# Side-chain replacements in a minibinder for a dirigent protein

The target is a dirigent protein from Rhynchospora, or possibly one domain of it. Its site consists of a strand near the N-terminus and neighboring residues, a surface that mixes hydrophobic and charged side chains.

Target sequence: MSTFTTTVVENKLELVLYLHHIYNGDNATQKIVVQPNGVNSFGSIVAQDWPCYNNLDVSGAKLIARAQGTHTMTSKSGALSWYNSFSLLFQDGSRFPGSTLEVKGINVTEGEWSIVGGTGEFTNAQGTIYKSTVKTMANVDIVKITIHATYKPTKAGN

Starting minibinder, 67 residues: SDSSAFEEQFERELTIHKDKDGEVVSLKLTVIYENEDGEEVTEVIELDADNPDDIELIEEILELFSR

The binder's first strand pairs with the backbone of target V8, E10, K12, E14 and V16. All structures and binding effects described here are predicted by computation, not measured in a laboratory. Each variant is built from and compared with the reference, the best design so far.

## Variant 1: E11->I and I32->T

With E11->I and I32->T, predicted binding worsens greatly. In the reference, binder E11 rests against target L13 and L15 and forms a salt bridge with target R95, which binder I32 also touches. The variant has no reliable placement on the target. Losing the salt bridge is a plausible cause, but the two replacements cannot be separated.

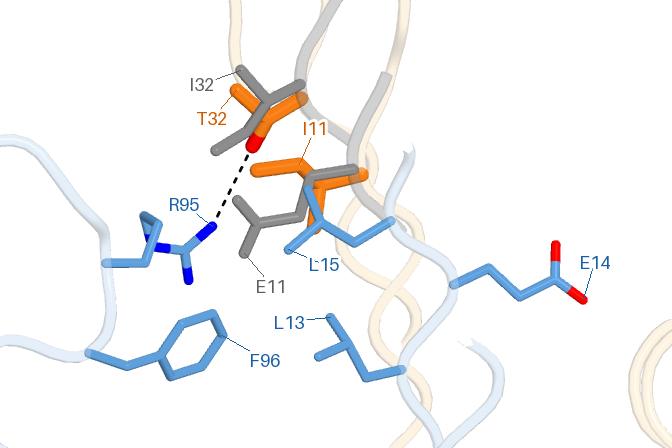
E11->I and I32->T near target L13, L15 and R95, with old side chains gray, new ones orange and target residues blue. These views use one predicted model apiece and draw its polar contacts as dashes; some don't hold up in repeat predictions, and the text doesn't count them.

## Variant 2: L14->N and E40->R

L14->N with E40->R is predicted to be highly unfavorable for binding. Binder L14 normally pairs with the backbone of target K12, and binder E40 forms a salt bridge with target K62. No dependable complex emerges. Asparagine may support the strand poorly, and arginine may repel the target lysine.

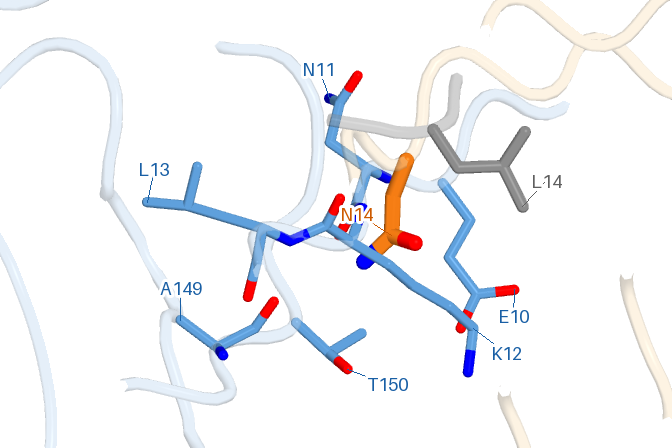
L14->N, with the variant overlaid on the reference pose, near target N11, K12 and L13.

## Variant 3: F10->Y and K18->R

Carrying F10->Y and K18->R, the binder is predicted to bind more strongly than the reference. Binder Y10 keeps the backbone hydrogen bond to target V16, but its ring lies against target L15 and N54 instead of E14 and V16. Its hydroxyl may suit the polar loop. Binder R18 keeps the backbone bond to target V8 while losing the salt bridge to target E10. Both replacements are carried forward and share the credit.

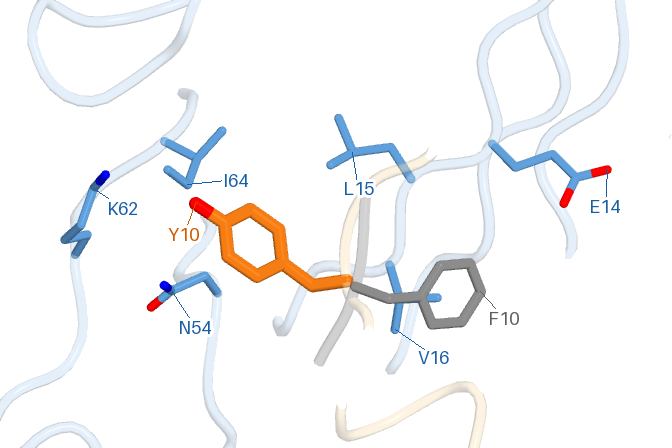
F10->Y among target E14, L15, V16 and N54.

## Variant 4: E11->K and E13->P

For E11->K and E13->P, the computed binding verdict is much worse. Both binder glutamates form salt bridges with target R95 in the reference, and binder E13 also touches target F96 and hydrogen-bonds to target Y151. The variant cannot be placed with confidence. Lysine reverses a charge, while proline removes one and probably distorts the strand.

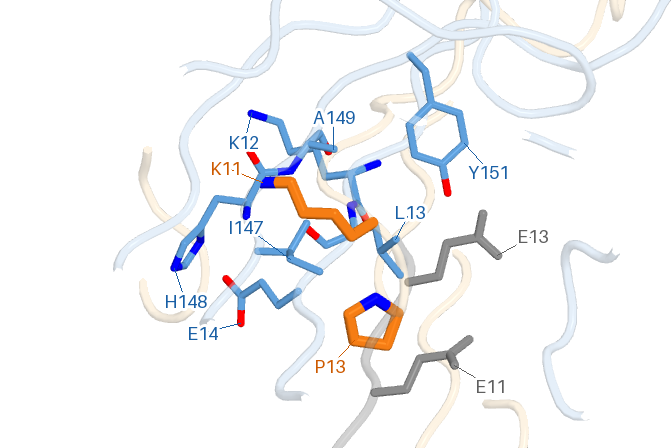
E11->K and E13->P, overlaid on the reference pose, near target L13 and Y151.

## Variant 5: E13->W and F65->N

E13->W with F65->N is strongly unfavorable for modelled binding. Tryptophan cannot reproduce the salt bridge from binder E13 to target R95, and asparagine lacks the broad ring that binder F65, on the second helix, lays against target K12 and E14. Either loss could explain why no convincing arrangement is found.

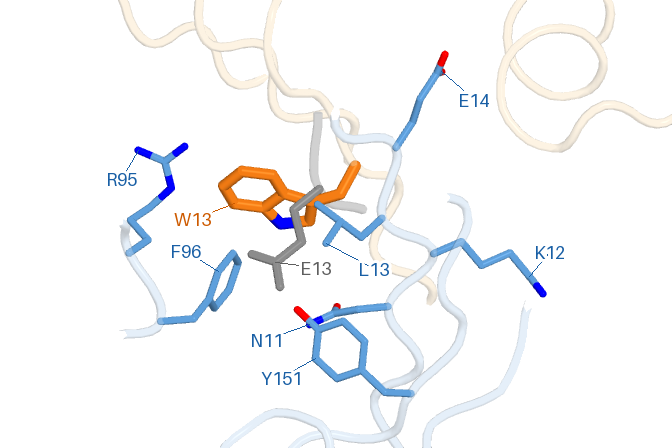
E13->W beside target R95, F96 and Y151.

## Variant 6: E11->R and I32->T

With E11->R and I32->T, the predicted interaction is far weaker than that of the reference. Both original binder residues contact target R95, and the variant's position is uncertain. An arginine at binder position 11 would plausibly turn attraction into repulsion, though the smaller threonine may also contribute.

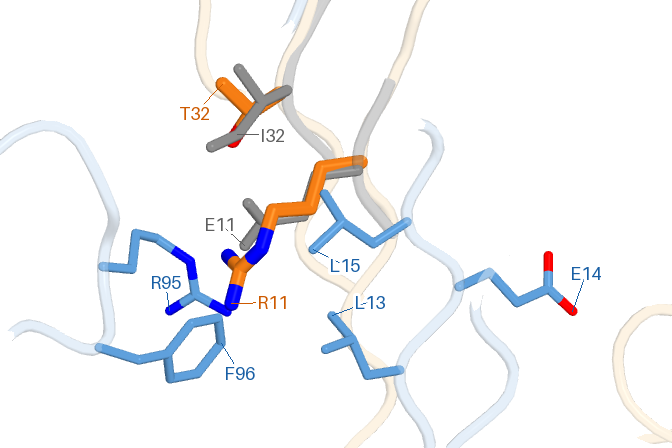
E11->R and I32->T, overlaid on the reference pose, near target L13, L15 and R95.

## Variant 7: E34->N

With E34->N, predicted binding holds about steady. Binder E34, on the second strand, has no persistent target contact, and asparagine only grazes target N54. Binder E13 gains contact with target L13, without evident benefit. The reference is unchanged.

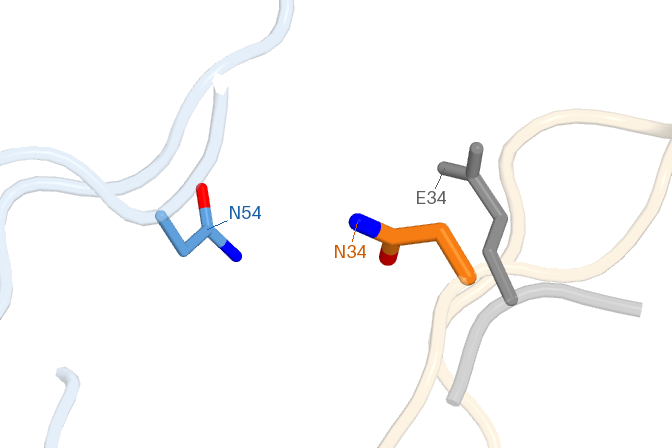
E34->N beside target N54.

## Variant 8: Y10->A and E13->D

Y10->A with E13->D is unfavorable for predicted binding. Binder A10 retains the backbone bond to target V16 but loses the ring's contacts with target L15 and N54. Binder D13 preserves the polar links to target R95 and Y151, and lies against target L13 and R95 instead of F96. Since those links survive, altered packing is the likelier cause.

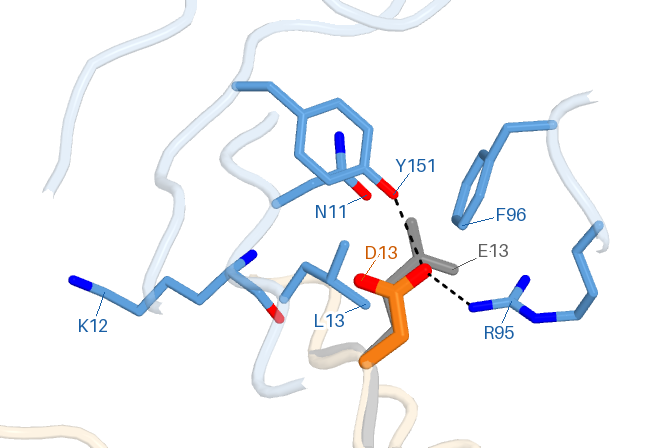
E13->D among target L13, R95, F96 and Y151.

## Variant 9: R12->F and E13->A

Carrying R12->F and E13->A, the binder is expected to bind more weakly than the reference. Binder F12 keeps the backbone bond to target E14 but loses arginine's salt bridge and packing there. Binder A13 merely brushes the target, without the bonds to target R95 and Y151. A new salt bridge from binder R18 to target E10 apparently cannot compensate.

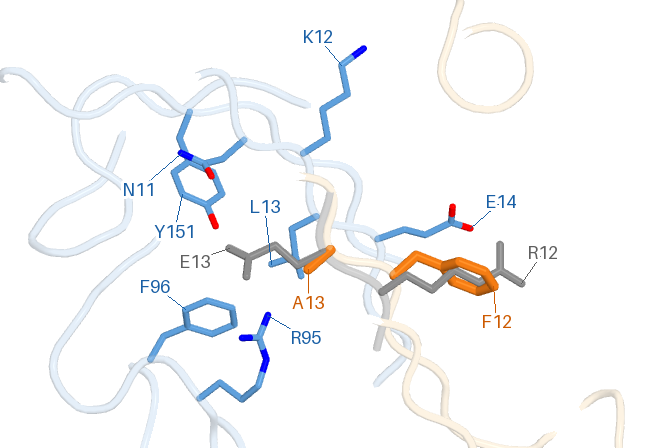
R12->F and E13->A near target E14, R95 and Y151.

## Variant 10: T15->N and E40->H

With T15->N and E40->H, computed binding worsens. Binder N15 hydrogen-bonds to target N11, as threonine does. Binder H40 trades the salt bridge with target K62 for glancing contact with target N54 and N55, and binder Y10 loses contact with target L15. The missing charge pair may matter, as may asparagine's lower preference for strands.

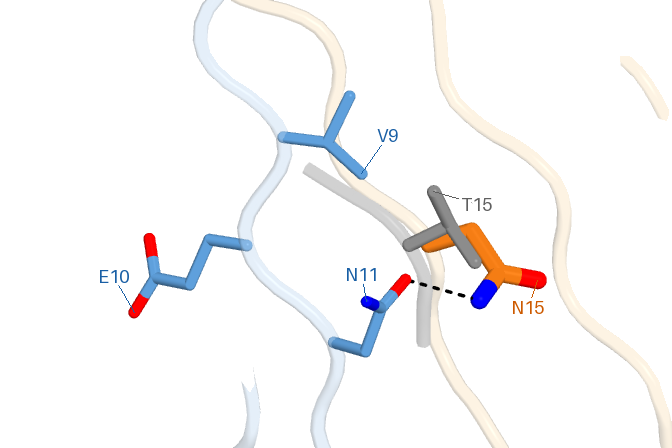
T15->N near target V9, E10 and N11.

## Variant 11: E11->Q

E11->Q is predicted to be very unfavorable for binding. The binder adopts a different pose, in which its Q11 meets target V9 and N11 instead of L13, L15 and R95. Glutamine is nearly the same size as glutamate but neutral, so this single replacement suggests that the negative charge helps align the binder along the target strand.

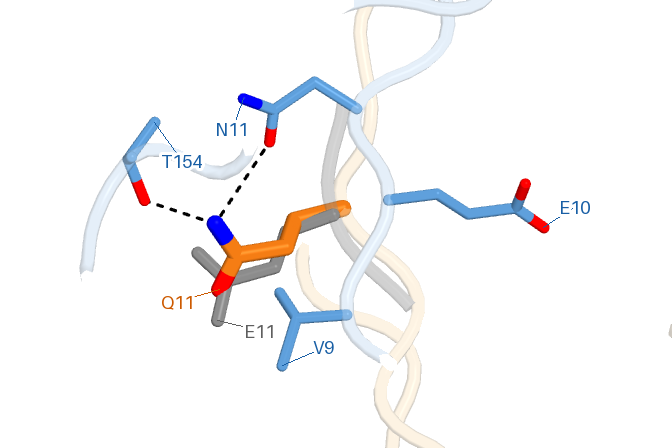
E11->Q, with the old binder overlaid on the new pose, near target V9, E10 and N11.

## Variant 12: Q9->F and H17->K

With Q9->F and H17->K, the modelled interaction is stronger than that of the reference. Binder Q9, in a loop, has no lasting contact in the reference, whereas phenylalanine lies against target E14. Binder K17 keeps histidine's contact with target V9 but not T7. The added ring may bury more surface, although its effect is not isolated. Both replacements enter the reference.

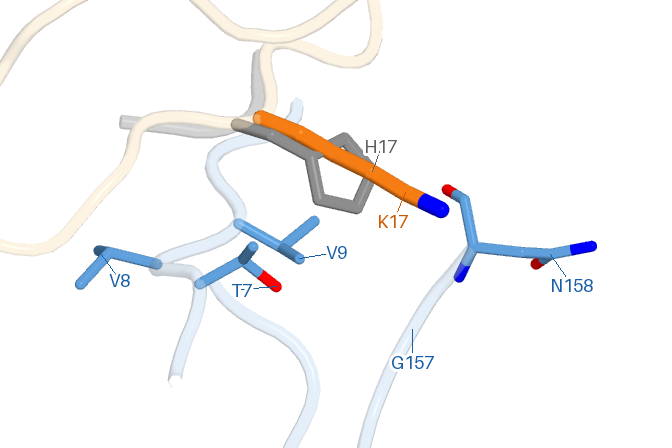
H17->K near target T7, V8 and V9.

## Variant 13: E34->N

With E34->N in this reference, predicted binding improves. Here binder E34 hydrogen-bonds to target N55, while asparagine only skims target N54 and N55. Binder E13 shifts its packing from target F96 to L13 and Y151. These contacts do not clearly explain the gain, but the contrast with variant 7 suggests that a replacement's value depends on the surrounding sequence. It is carried forward.

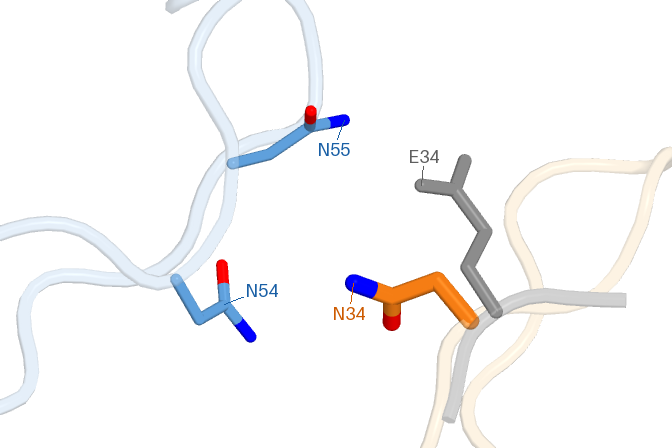
E34->N beside target N54 and N55.

## Variant 14: E13->V and F65->R

E13->V with F65->R is highly unfavorable for computed binding. Binder V13 still touches target L13 but cannot make the polar bonds to target R95 and Y151. Binder R65 gives up the ring's contacts with target K12 and E14, and binder I16 also loses target K12. Both polar and packing losses probably contribute.

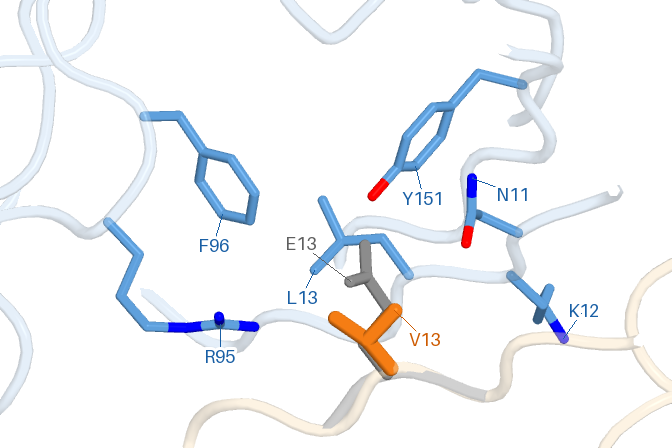
E13->V near target L13, R95 and Y151.

## Variant 15: E40->K

Carrying E40->K, the binder has a weaker predicted interaction than the reference. The salt bridge from its third strand to target K62 disappears, and the new lysine instead touches target N54 and hydrogen-bonds to target N55. Contacts around binder F9 and Y10 also shift. These neutral partners seem a poor substitute for the charge pair.

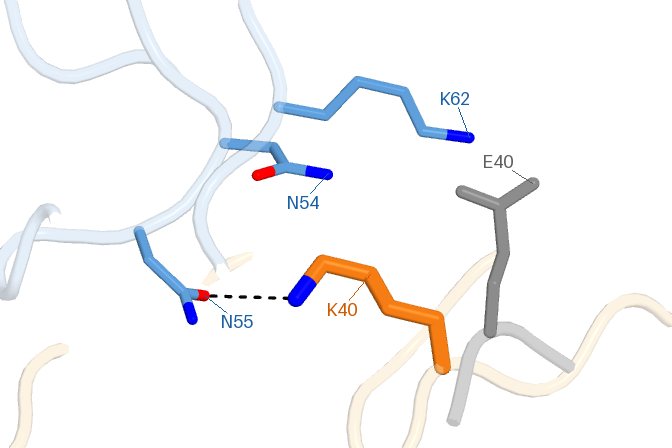
E40->K near target N54, N55 and K62.

## Variant 16: Y10->V and R12->Y

With Y10->V and R12->Y, predicted binding worsens sharply. Both positions keep their backbone bonds. However, binder V10 loses the contacts that tyrosine now makes with target N54 and I64, and binder Y12 touches target E14 without a salt bridge. Backbone pairing alone appears unable to make up for these side chains.

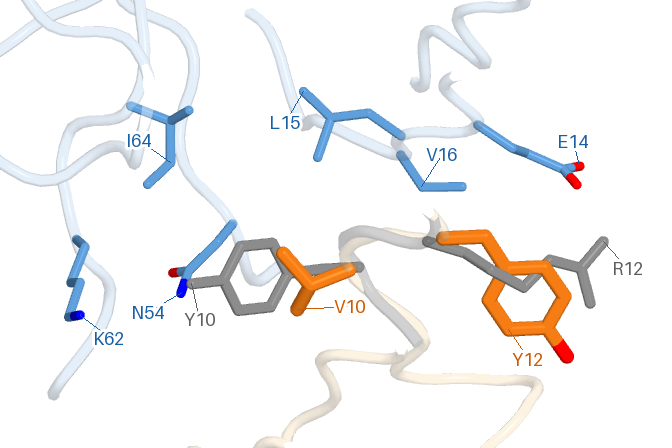
Y10->V and R12->Y near target E14, V16, N54 and I64.

## Variant 17: E11->R

E11->R alone is very unfavorable for predicted binding. It puts a positive charge where binder E11 lies over target L13 and L15 and pairs with target R95, and no trustworthy pose results. Repulsion is a likely cause, and the damage does not require the I32->T of variant 6.

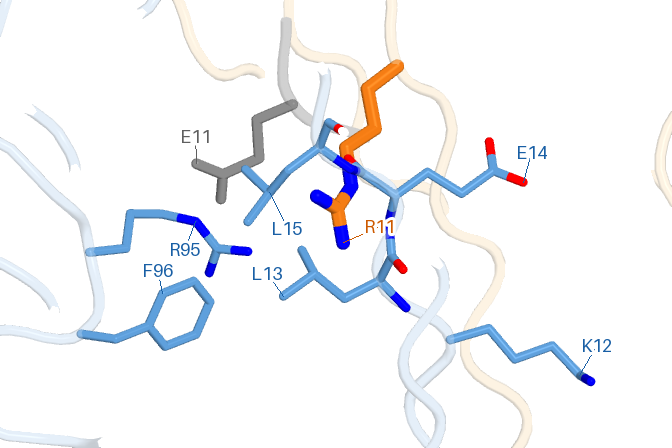
E11->R, overlaid on the reference pose, near target L13, L15 and R95.

## What the target wants from a binder

The best design is variant 13, which carries Q9->F, F10->Y, H17->K, K18->R and E34->N. Its interface is modelled with confidence, and its predicted binding is far better than that of the start.

Final sequence: SDSSAFEEFYERELTIKRDKDGEVVSLKLTVIYNNEDGEEVTEVIELDADNPDDIELIEEILELFSR

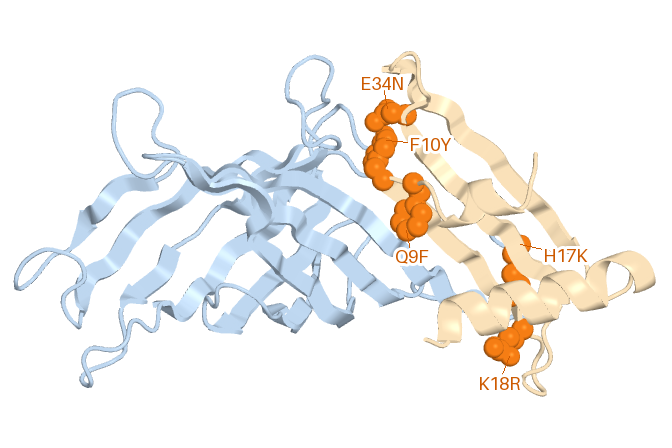
The final complex, with the target pale blue, the binder pale orange and side chains that differ from the start as orange spheres.

The predictions favor a binder strand, positions 10 to 18, paired with the target backbone and supported by complementary charges. The clearest cases are glutamate at binder position 11, facing target R95, and at binder position 40, facing target K62. Paired replacements also suggest keeping binder E13 for target R95 and Y151, and binder R12 for target E14.

Around these charges, the best design places aromatic rings at binder positions 9, 10 and 65, basic residues at 17 and 18, and asparagine at 34, although only the last is tested alone. The predictions argue against neutralizing or reversing the charges at binder positions 11, 12, 13 and 40, removing the rings at 10 and 65, or putting proline into the pairing strand.